User: The target is a bacterial PIN domain-containing protein.

Target sequence: MITAVDTNVLLDVFGADETFGPRSRSALEQSLGEGALVVSDAVWAETVAAFPDHKAATDAFARLGVGYSAPTHEAATRAGMAWRSYRAAGGPRTRVVADFVIGAHALVQADRLLTRDRGFYRRYFTDLTVLDPTA

Starting nanobody: DVQLVESGGGLVQPGGSLRLSCAASGFTFGIKSMGWFRQAPGKEREFIGSIIVRTGETFYAVSEKGRFTISRDNSKNTLYLQMNSLRPEDTAVYYCAAVRDDLSRTPTKYWGQGTLVTVSS

Predicted starting complex, target first:
Amino acid sequence: MITAVDTNVLLDVFGADETFGPRSRSALEQSLGEGALVVSDAVWAETVAAFPDHKAATDAFARLGVGYSAPTHEAATRAGMAWRSYRAAGGPRTRVVADFVIGAHALVQADRLLTRDRGFYRRYFTDLTVLDPTA
Amino acid sequence: DVQLVESGGGLVQPGGSLRLSCAASGFTFGIKSMGWFRQAPGKEREFIGSIIVRTGETFYAVSEKGRFTISRDNSKNTLYLQMNSLRPEDTAVYYCAAVRDDLSRTPTKYWGQGTLVTVSS
């Protein structure tokens, strides 16, 4: 099982979030036991931004065992299609293209997505298996 | 209907090499991903590595030190595990796994019956 991981789950663990940290850690550990953990370029970049320097971030990824997986042209195309549908449906302007890349990357290049934002991904990526650590 | 059949296990001396095969059949809608796991006596099943069939991307467990290489022959629908520099602690039953490419939100995972690898003097 290849599990793509969303930024919110990684930050729950790396930031030791008191509310979500234990469940997100447990979900990551279980997912590692079942196969590989991977992140897209968008998730990698968002996570690195939360650290004081990039070496600390890369060391944290290495300790967790997260693989880097760049979106393909197919994933990018599907992201654009999902974003168009979101805007056509009147979606709030708080979503950025990176959210759609994360969902499309997981759909094309993984078996499931681990995220706390299950409502968004299930709505706009209907064929995507979504795992929520708090569910 | 759906089957995964491992082969290539056996007895090998430390430092030796083996190539395991996993033949897949009966996947009407295709295969999304495949992978290798192992289970040593008295231990939990352990992930080794996996491949995304559509892209050919491979991912390995953190604990694997590049001694193992996963590849796939799309024309034969066969997954391979090349194991080099084998050690006694690599002694285990090796399992192939596959995730079916279907429209289900809960993807079905299939397992082979396993092939025994024994690394011993």

Reply: Every structure and effect described here is computed rather than measured.

User: Summarise the binding consequence of swapping S50N, R54G, E57D and F59I into the nanobody.

Reply: Greatly reduced binding is predicted. Originally, binder S50 and F59 rest on target I2, R54 forms a salt bridge with target E74, and E57 hydrogen-bonds to target S69 and Q109. The variant cannot be placed reliably, so no single swap in this CDR2 set can be blamed.

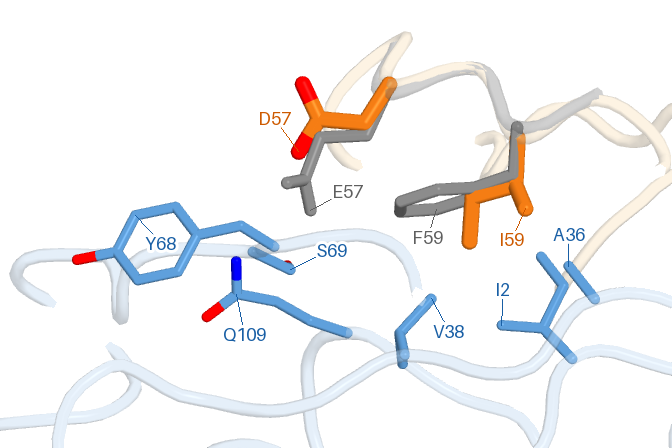
F59I and E57D on the earlier pose near target I2, V38, S69 and Q109, with old side chains gray, new ones orange and target residues blue. Only one of the repeated predictions is pictured each time, with dashes for its possible hydrogen bonds; the description keeps to bonds found in a majority of the models.

User: Would E57R with R105G make a stronger or weaker candidate?

Reply: Much weaker, by prediction, with no dependable pose. In CDR3, binder R105 loses the side chain that bonds to the backbone of target T126. E57R reverses a charge and may break the bonds to target S69 and Q109, but the effects cannot be separated.

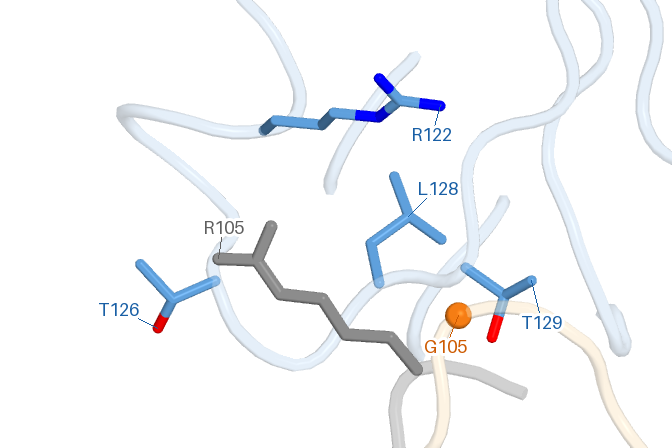
R105G near target R122, T126 and T129.

User: Would D101K outcompete the starting design?

Reply: Yes, it is predicted to, and it becomes the current lead. Binder D101 in CDR3 has no steady partner, whereas K101 lies against target D127. A positive side chain plausibly suits that acidic neighbour better, although binder R105 loses its bond to target T126.

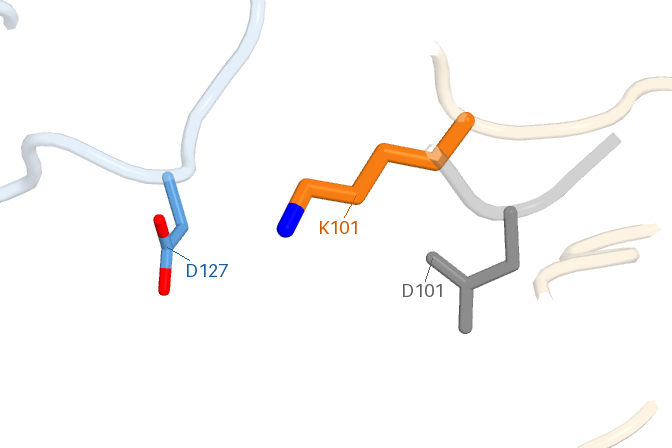
D101K beside target D127, with the old binder laid onto the new pose.

User: Would you expect I52W with E57H to loosen the current lead's hold?

Reply: Yes, the predicted hold loosens sharply. Binder I52 in CDR2 nestles against target I2, Q109 and A110. Tryptophan may be too bulky there, and histidine may miss E57's hydrogen bonds, but no reliable pose supports either idea.

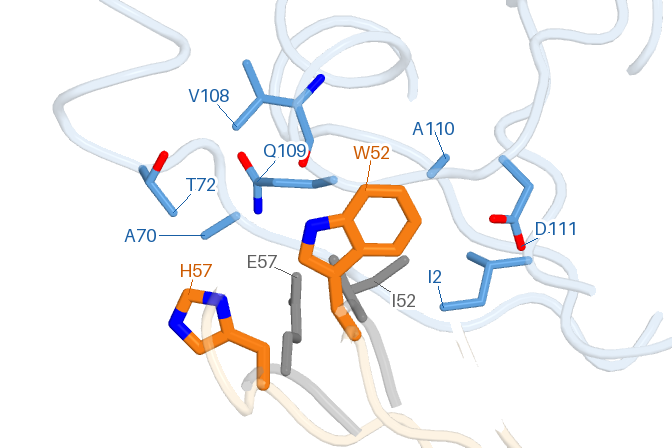
I52W and E57H near target I2, T72, Q109 and A110.

User: What do K32Y and S33Y together mean for binding?

Reply: A large predicted reduction. In CDR1, binder K32 bonds to the backbone of target L107 and A110, and S33 bonds to target D111. The new contacts are uncertain, though two aromatic rings could crowd this polar patch.

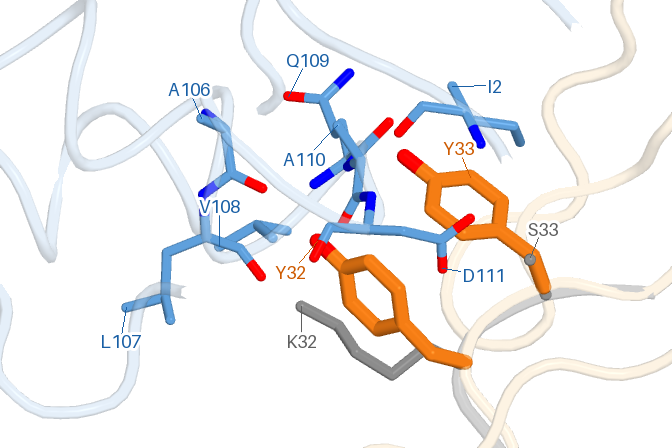
K32Y and S33Y on the earlier pose near target L107, A110 and D111.

User: Is F59M with P107F a stronger or weaker candidate?

Reply: Far weaker, the prediction suggests. Binder F59 covers target I2, A36, V38 and S69, while P107 in CDR3 touches target T129. Methionine may cover that surface poorly, or phenylalanine may not fit at 107; without a settled pose, both remain guesses.

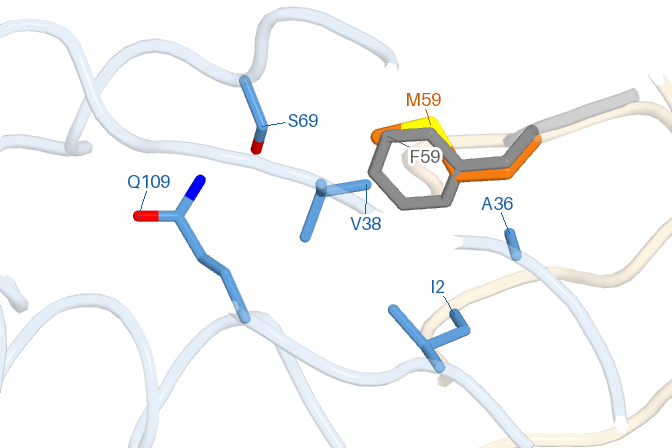
F59M near target I2, A36, V38 and S69.

User: Would E57Y alone outcompete the current lead?

Reply: No, it is predicted to lose badly. This swap alone leaves the binder without a convincing placement, suggesting that a large ring substitutes poorly for the carboxylate bonded to target S69 and Q109.

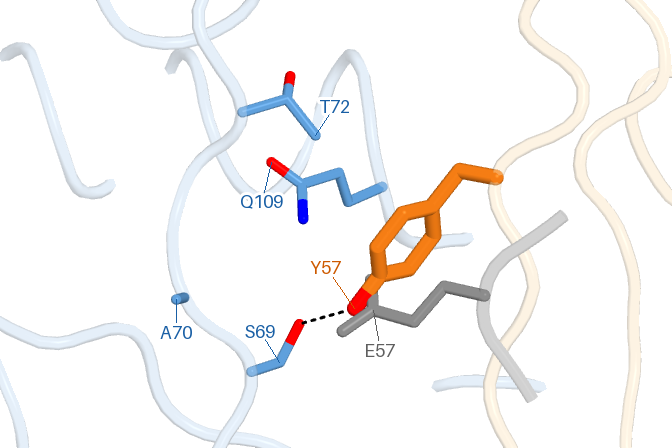
E57Y near target S69, T72 and Q109.

User: Would R54N with F59T loosen the hold?

Reply: Yes, a much looser hold is expected. Asparagine cannot keep the salt bridge to target E74, and threonine offers target I2 and V38 less surface than a ring. Either loss could matter, as the new arrangement is unresolved.

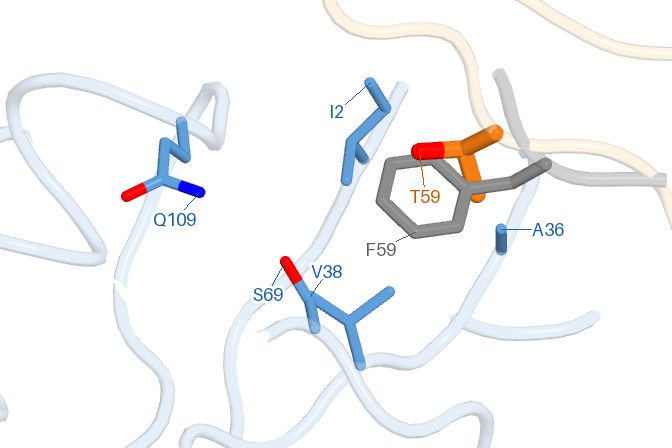
F59T near target I2, A36, V38 and S69.

User: Summarise the trial combining I52N, R54S, T55D and L103P.

Reply: Predicted binding is reduced. Binder N52 and D55 hydrogen-bond to target Q109, S54 bonds to the backbone of target V108, and P103 grazes target D127. However, the salt bridge to target E74 disappears, binder positions 50 and 52 leave target I2, and E57 and K101 lose contacts too. The added polar bonds apparently fail to compensate.

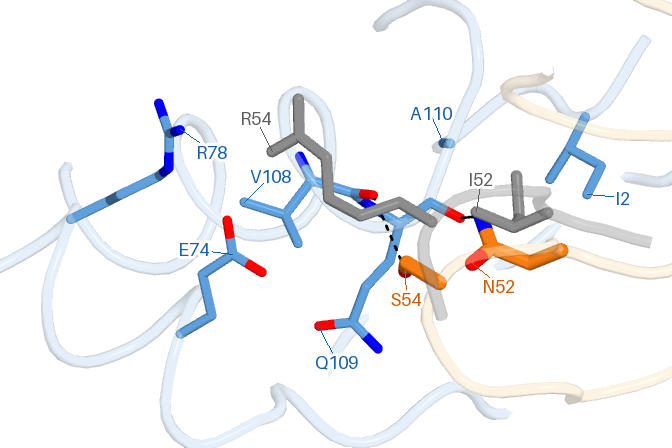
I52N and R54S near target I2, E74, V108 and Q109.

User: Would E57L with F59I be stronger or weaker?

Reply: Weaker, as modelled. Binder L57 leans on target T72 and Q109 but cannot make glutamate's hydrogen bonds. I59 keeps target I2 and V38 while losing A36 and S69, and binder K32 loses its bond to target L107. Hydrophobic character alone seems insufficient here.

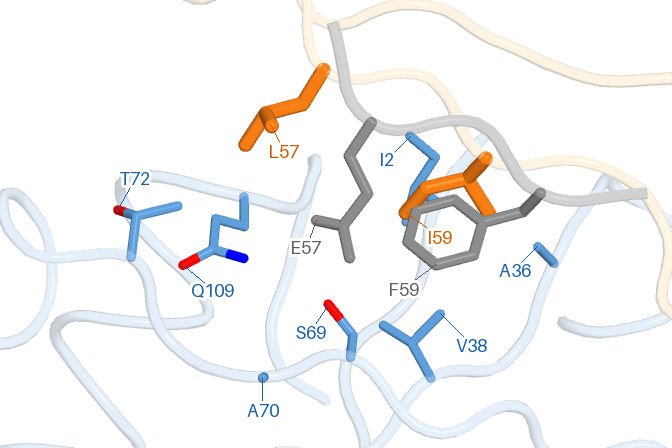
F59I and E57L near target I2, V38, T72 and Q109.

User: Would R105G with P107L outcompete the current lead?

Reply: Yes, by a wide predicted margin, so both swaps join D101K. Where binder P107 reaches only target T129, L107 also meets M1, D111 and R112, plausibly filling space that proline leaves open. R105 has no steady partner beforehand, whereas the G105 backbone bonds to target T129. Binder K32 trades its bond to target A110 for contact with D111, and K101 slips off target D127. Neither swap can take sole credit.

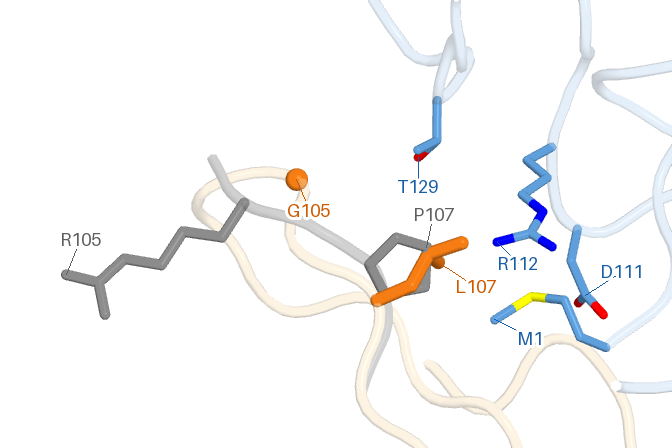
P107L and R105G near target M1, D111, R112 and T129.

User: Would you expect K109N to loosen the hold?

Reply: No, the predicted hold is about the same, and the current lead stays. Binder K109 in CDR3 bonds to the backbone of target E34, while N109 only brushes target M1. Binder G105 also loses its bond to target T129, so neither bond looks essential.

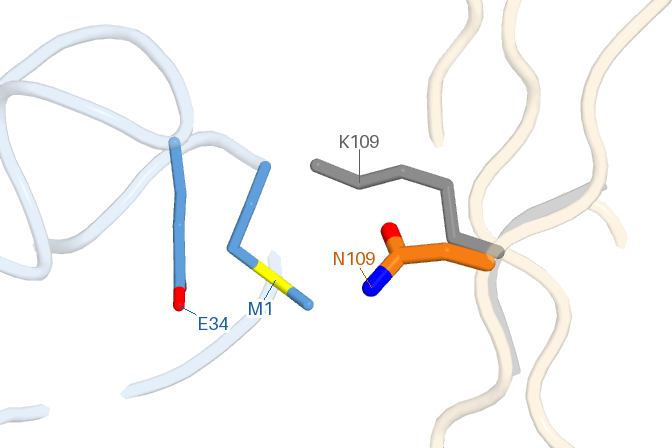
K109N near target M1 and E34.

User: What is the consequence of K32T, S33Y, L107G and K109R together?

Reply: Computed binding falls steeply, and no trustworthy pose emerges. Binder K32, S33 and L107 all touch target D111, so this trial may dismantle that whole patch, with glycine removing leucine's packing surface. K109R retains the charge near target E34, but its own effect is unknown.

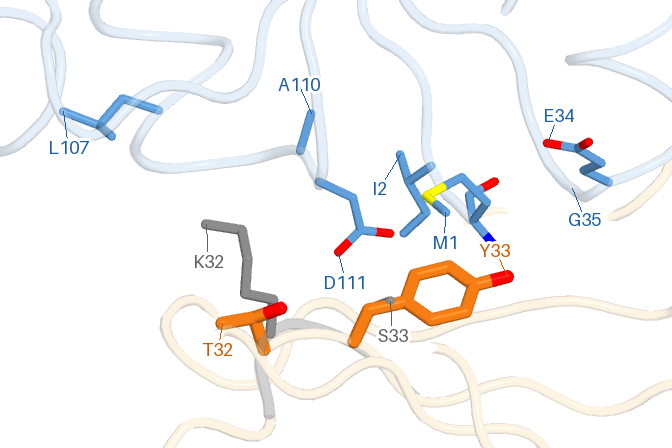
S33Y and K32T on the earlier pose near target L107, A110 and D111.

User: Is K32V with I52Q stronger or weaker?

Reply: Much weaker in the prediction. Valine removes a positive charge beside target D111, and glutamine puts a polar group where binder I52 meets target I2 and A110. Both are plausible costs, though the variant's contacts cannot be established.

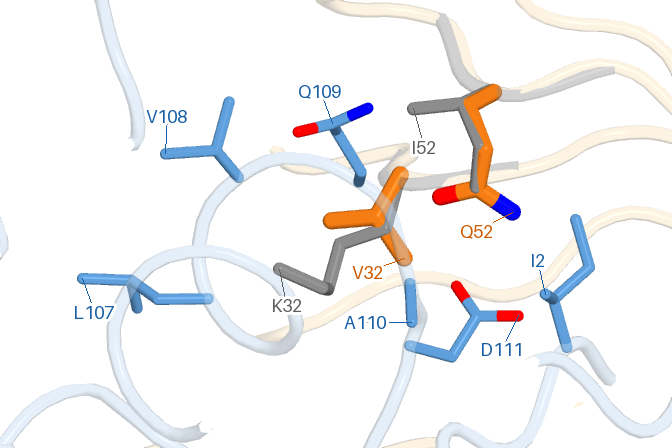
I52Q and K32V on the earlier pose near target I2, A110 and D111.

User: Would E57Y outcompete the current lead now that CDR3 has changed further?

Reply: No, it is again predicted to lose. Binder Y57 keeps a bond to target S69 and rests on T72 and Q109, but the Q109 hydrogen bond goes. Binder I52 and F59 both lose target I2, suggesting that accommodating the ring disturbs its neighbours.

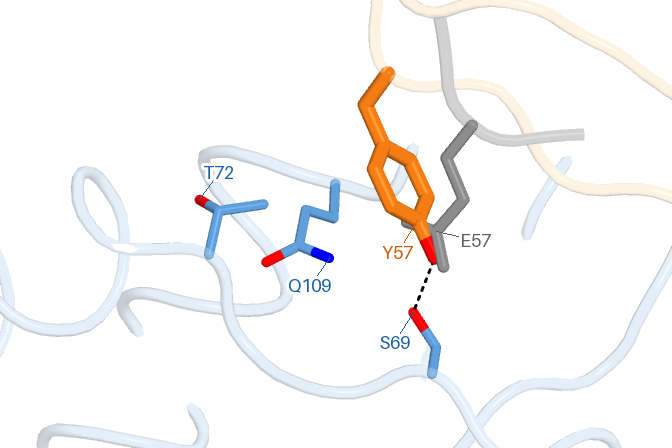
E57Y beside target S69, T72 and Q109.

User: Would I51Q, E57D, F59Y and G105A together loosen the hold?

Reply: No, the predicted hold tightens, and all four swaps are kept. Binder Y59 loses target A36 but still covers I2, V38 and S69, and its hydroxyl allows bonds to S69 and the Q109 backbone. The shorter D57 releases target S69 while holding Q109, so the pair may complement each other. A105 keeps the backbone bond to target T129 and adds contact with D127. Binder I51 only skims target I2, and Q51 has no steady partner. Elsewhere, binder K32 regains its bond to target A110, and T55 meets target V108. No swap's contribution is isolated.

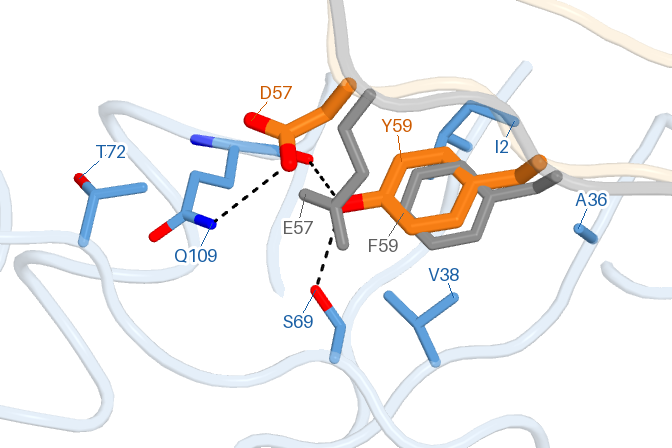
F59Y and E57D near target I2, V38, S69 and Q109.

User: Which design is best overall?

Reply: The one carrying I51Q, E57D, F59Y, D101K, R105A and P107L, which is predicted to bind far better than the start.

Its sequence: DVQLVESGGGLVQPGGSLRLSCAASGFTFGIKSMGWFRQAPGKEREFIGSQIVRTGDTYYAVSEKGRFTISRDNSKNTLYLQMNSLRPEDTAVYYCAAVRKDLSATLTKYWGQGTLVTVSS

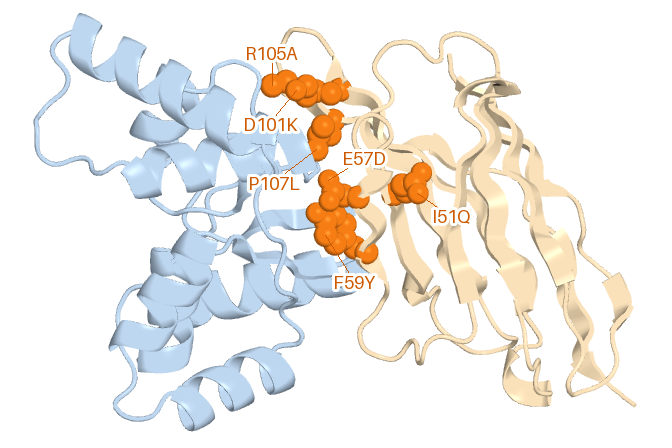
The whole final complex, with the target pale blue, the binder pale orange and side chains that differ from the start as orange spheres.

User: What does this target want from a binder?

Reply: The predictions favor hydrophobic cover over target I2 and V38, bordered by hydrogen bonds. In CDR2, that means isoleucine at 52, an acidic residue at 57 and an aromatic ring at 59, with R54 facing target E74. Around target D111, they favor binder K32, a small polar S33 and leucine at 107. Near target D127 and T129, they favor lysine at binder 101 and a small residue at 105, while binder 109 appears more tolerant.

They disfavor tyrosine at 57, and combinations that put bulky rings at 32, 33 or 52, make 52 polar, or remove the ring at 59. Most of these preferences come from grouped swaps, so they are less certain for any one position.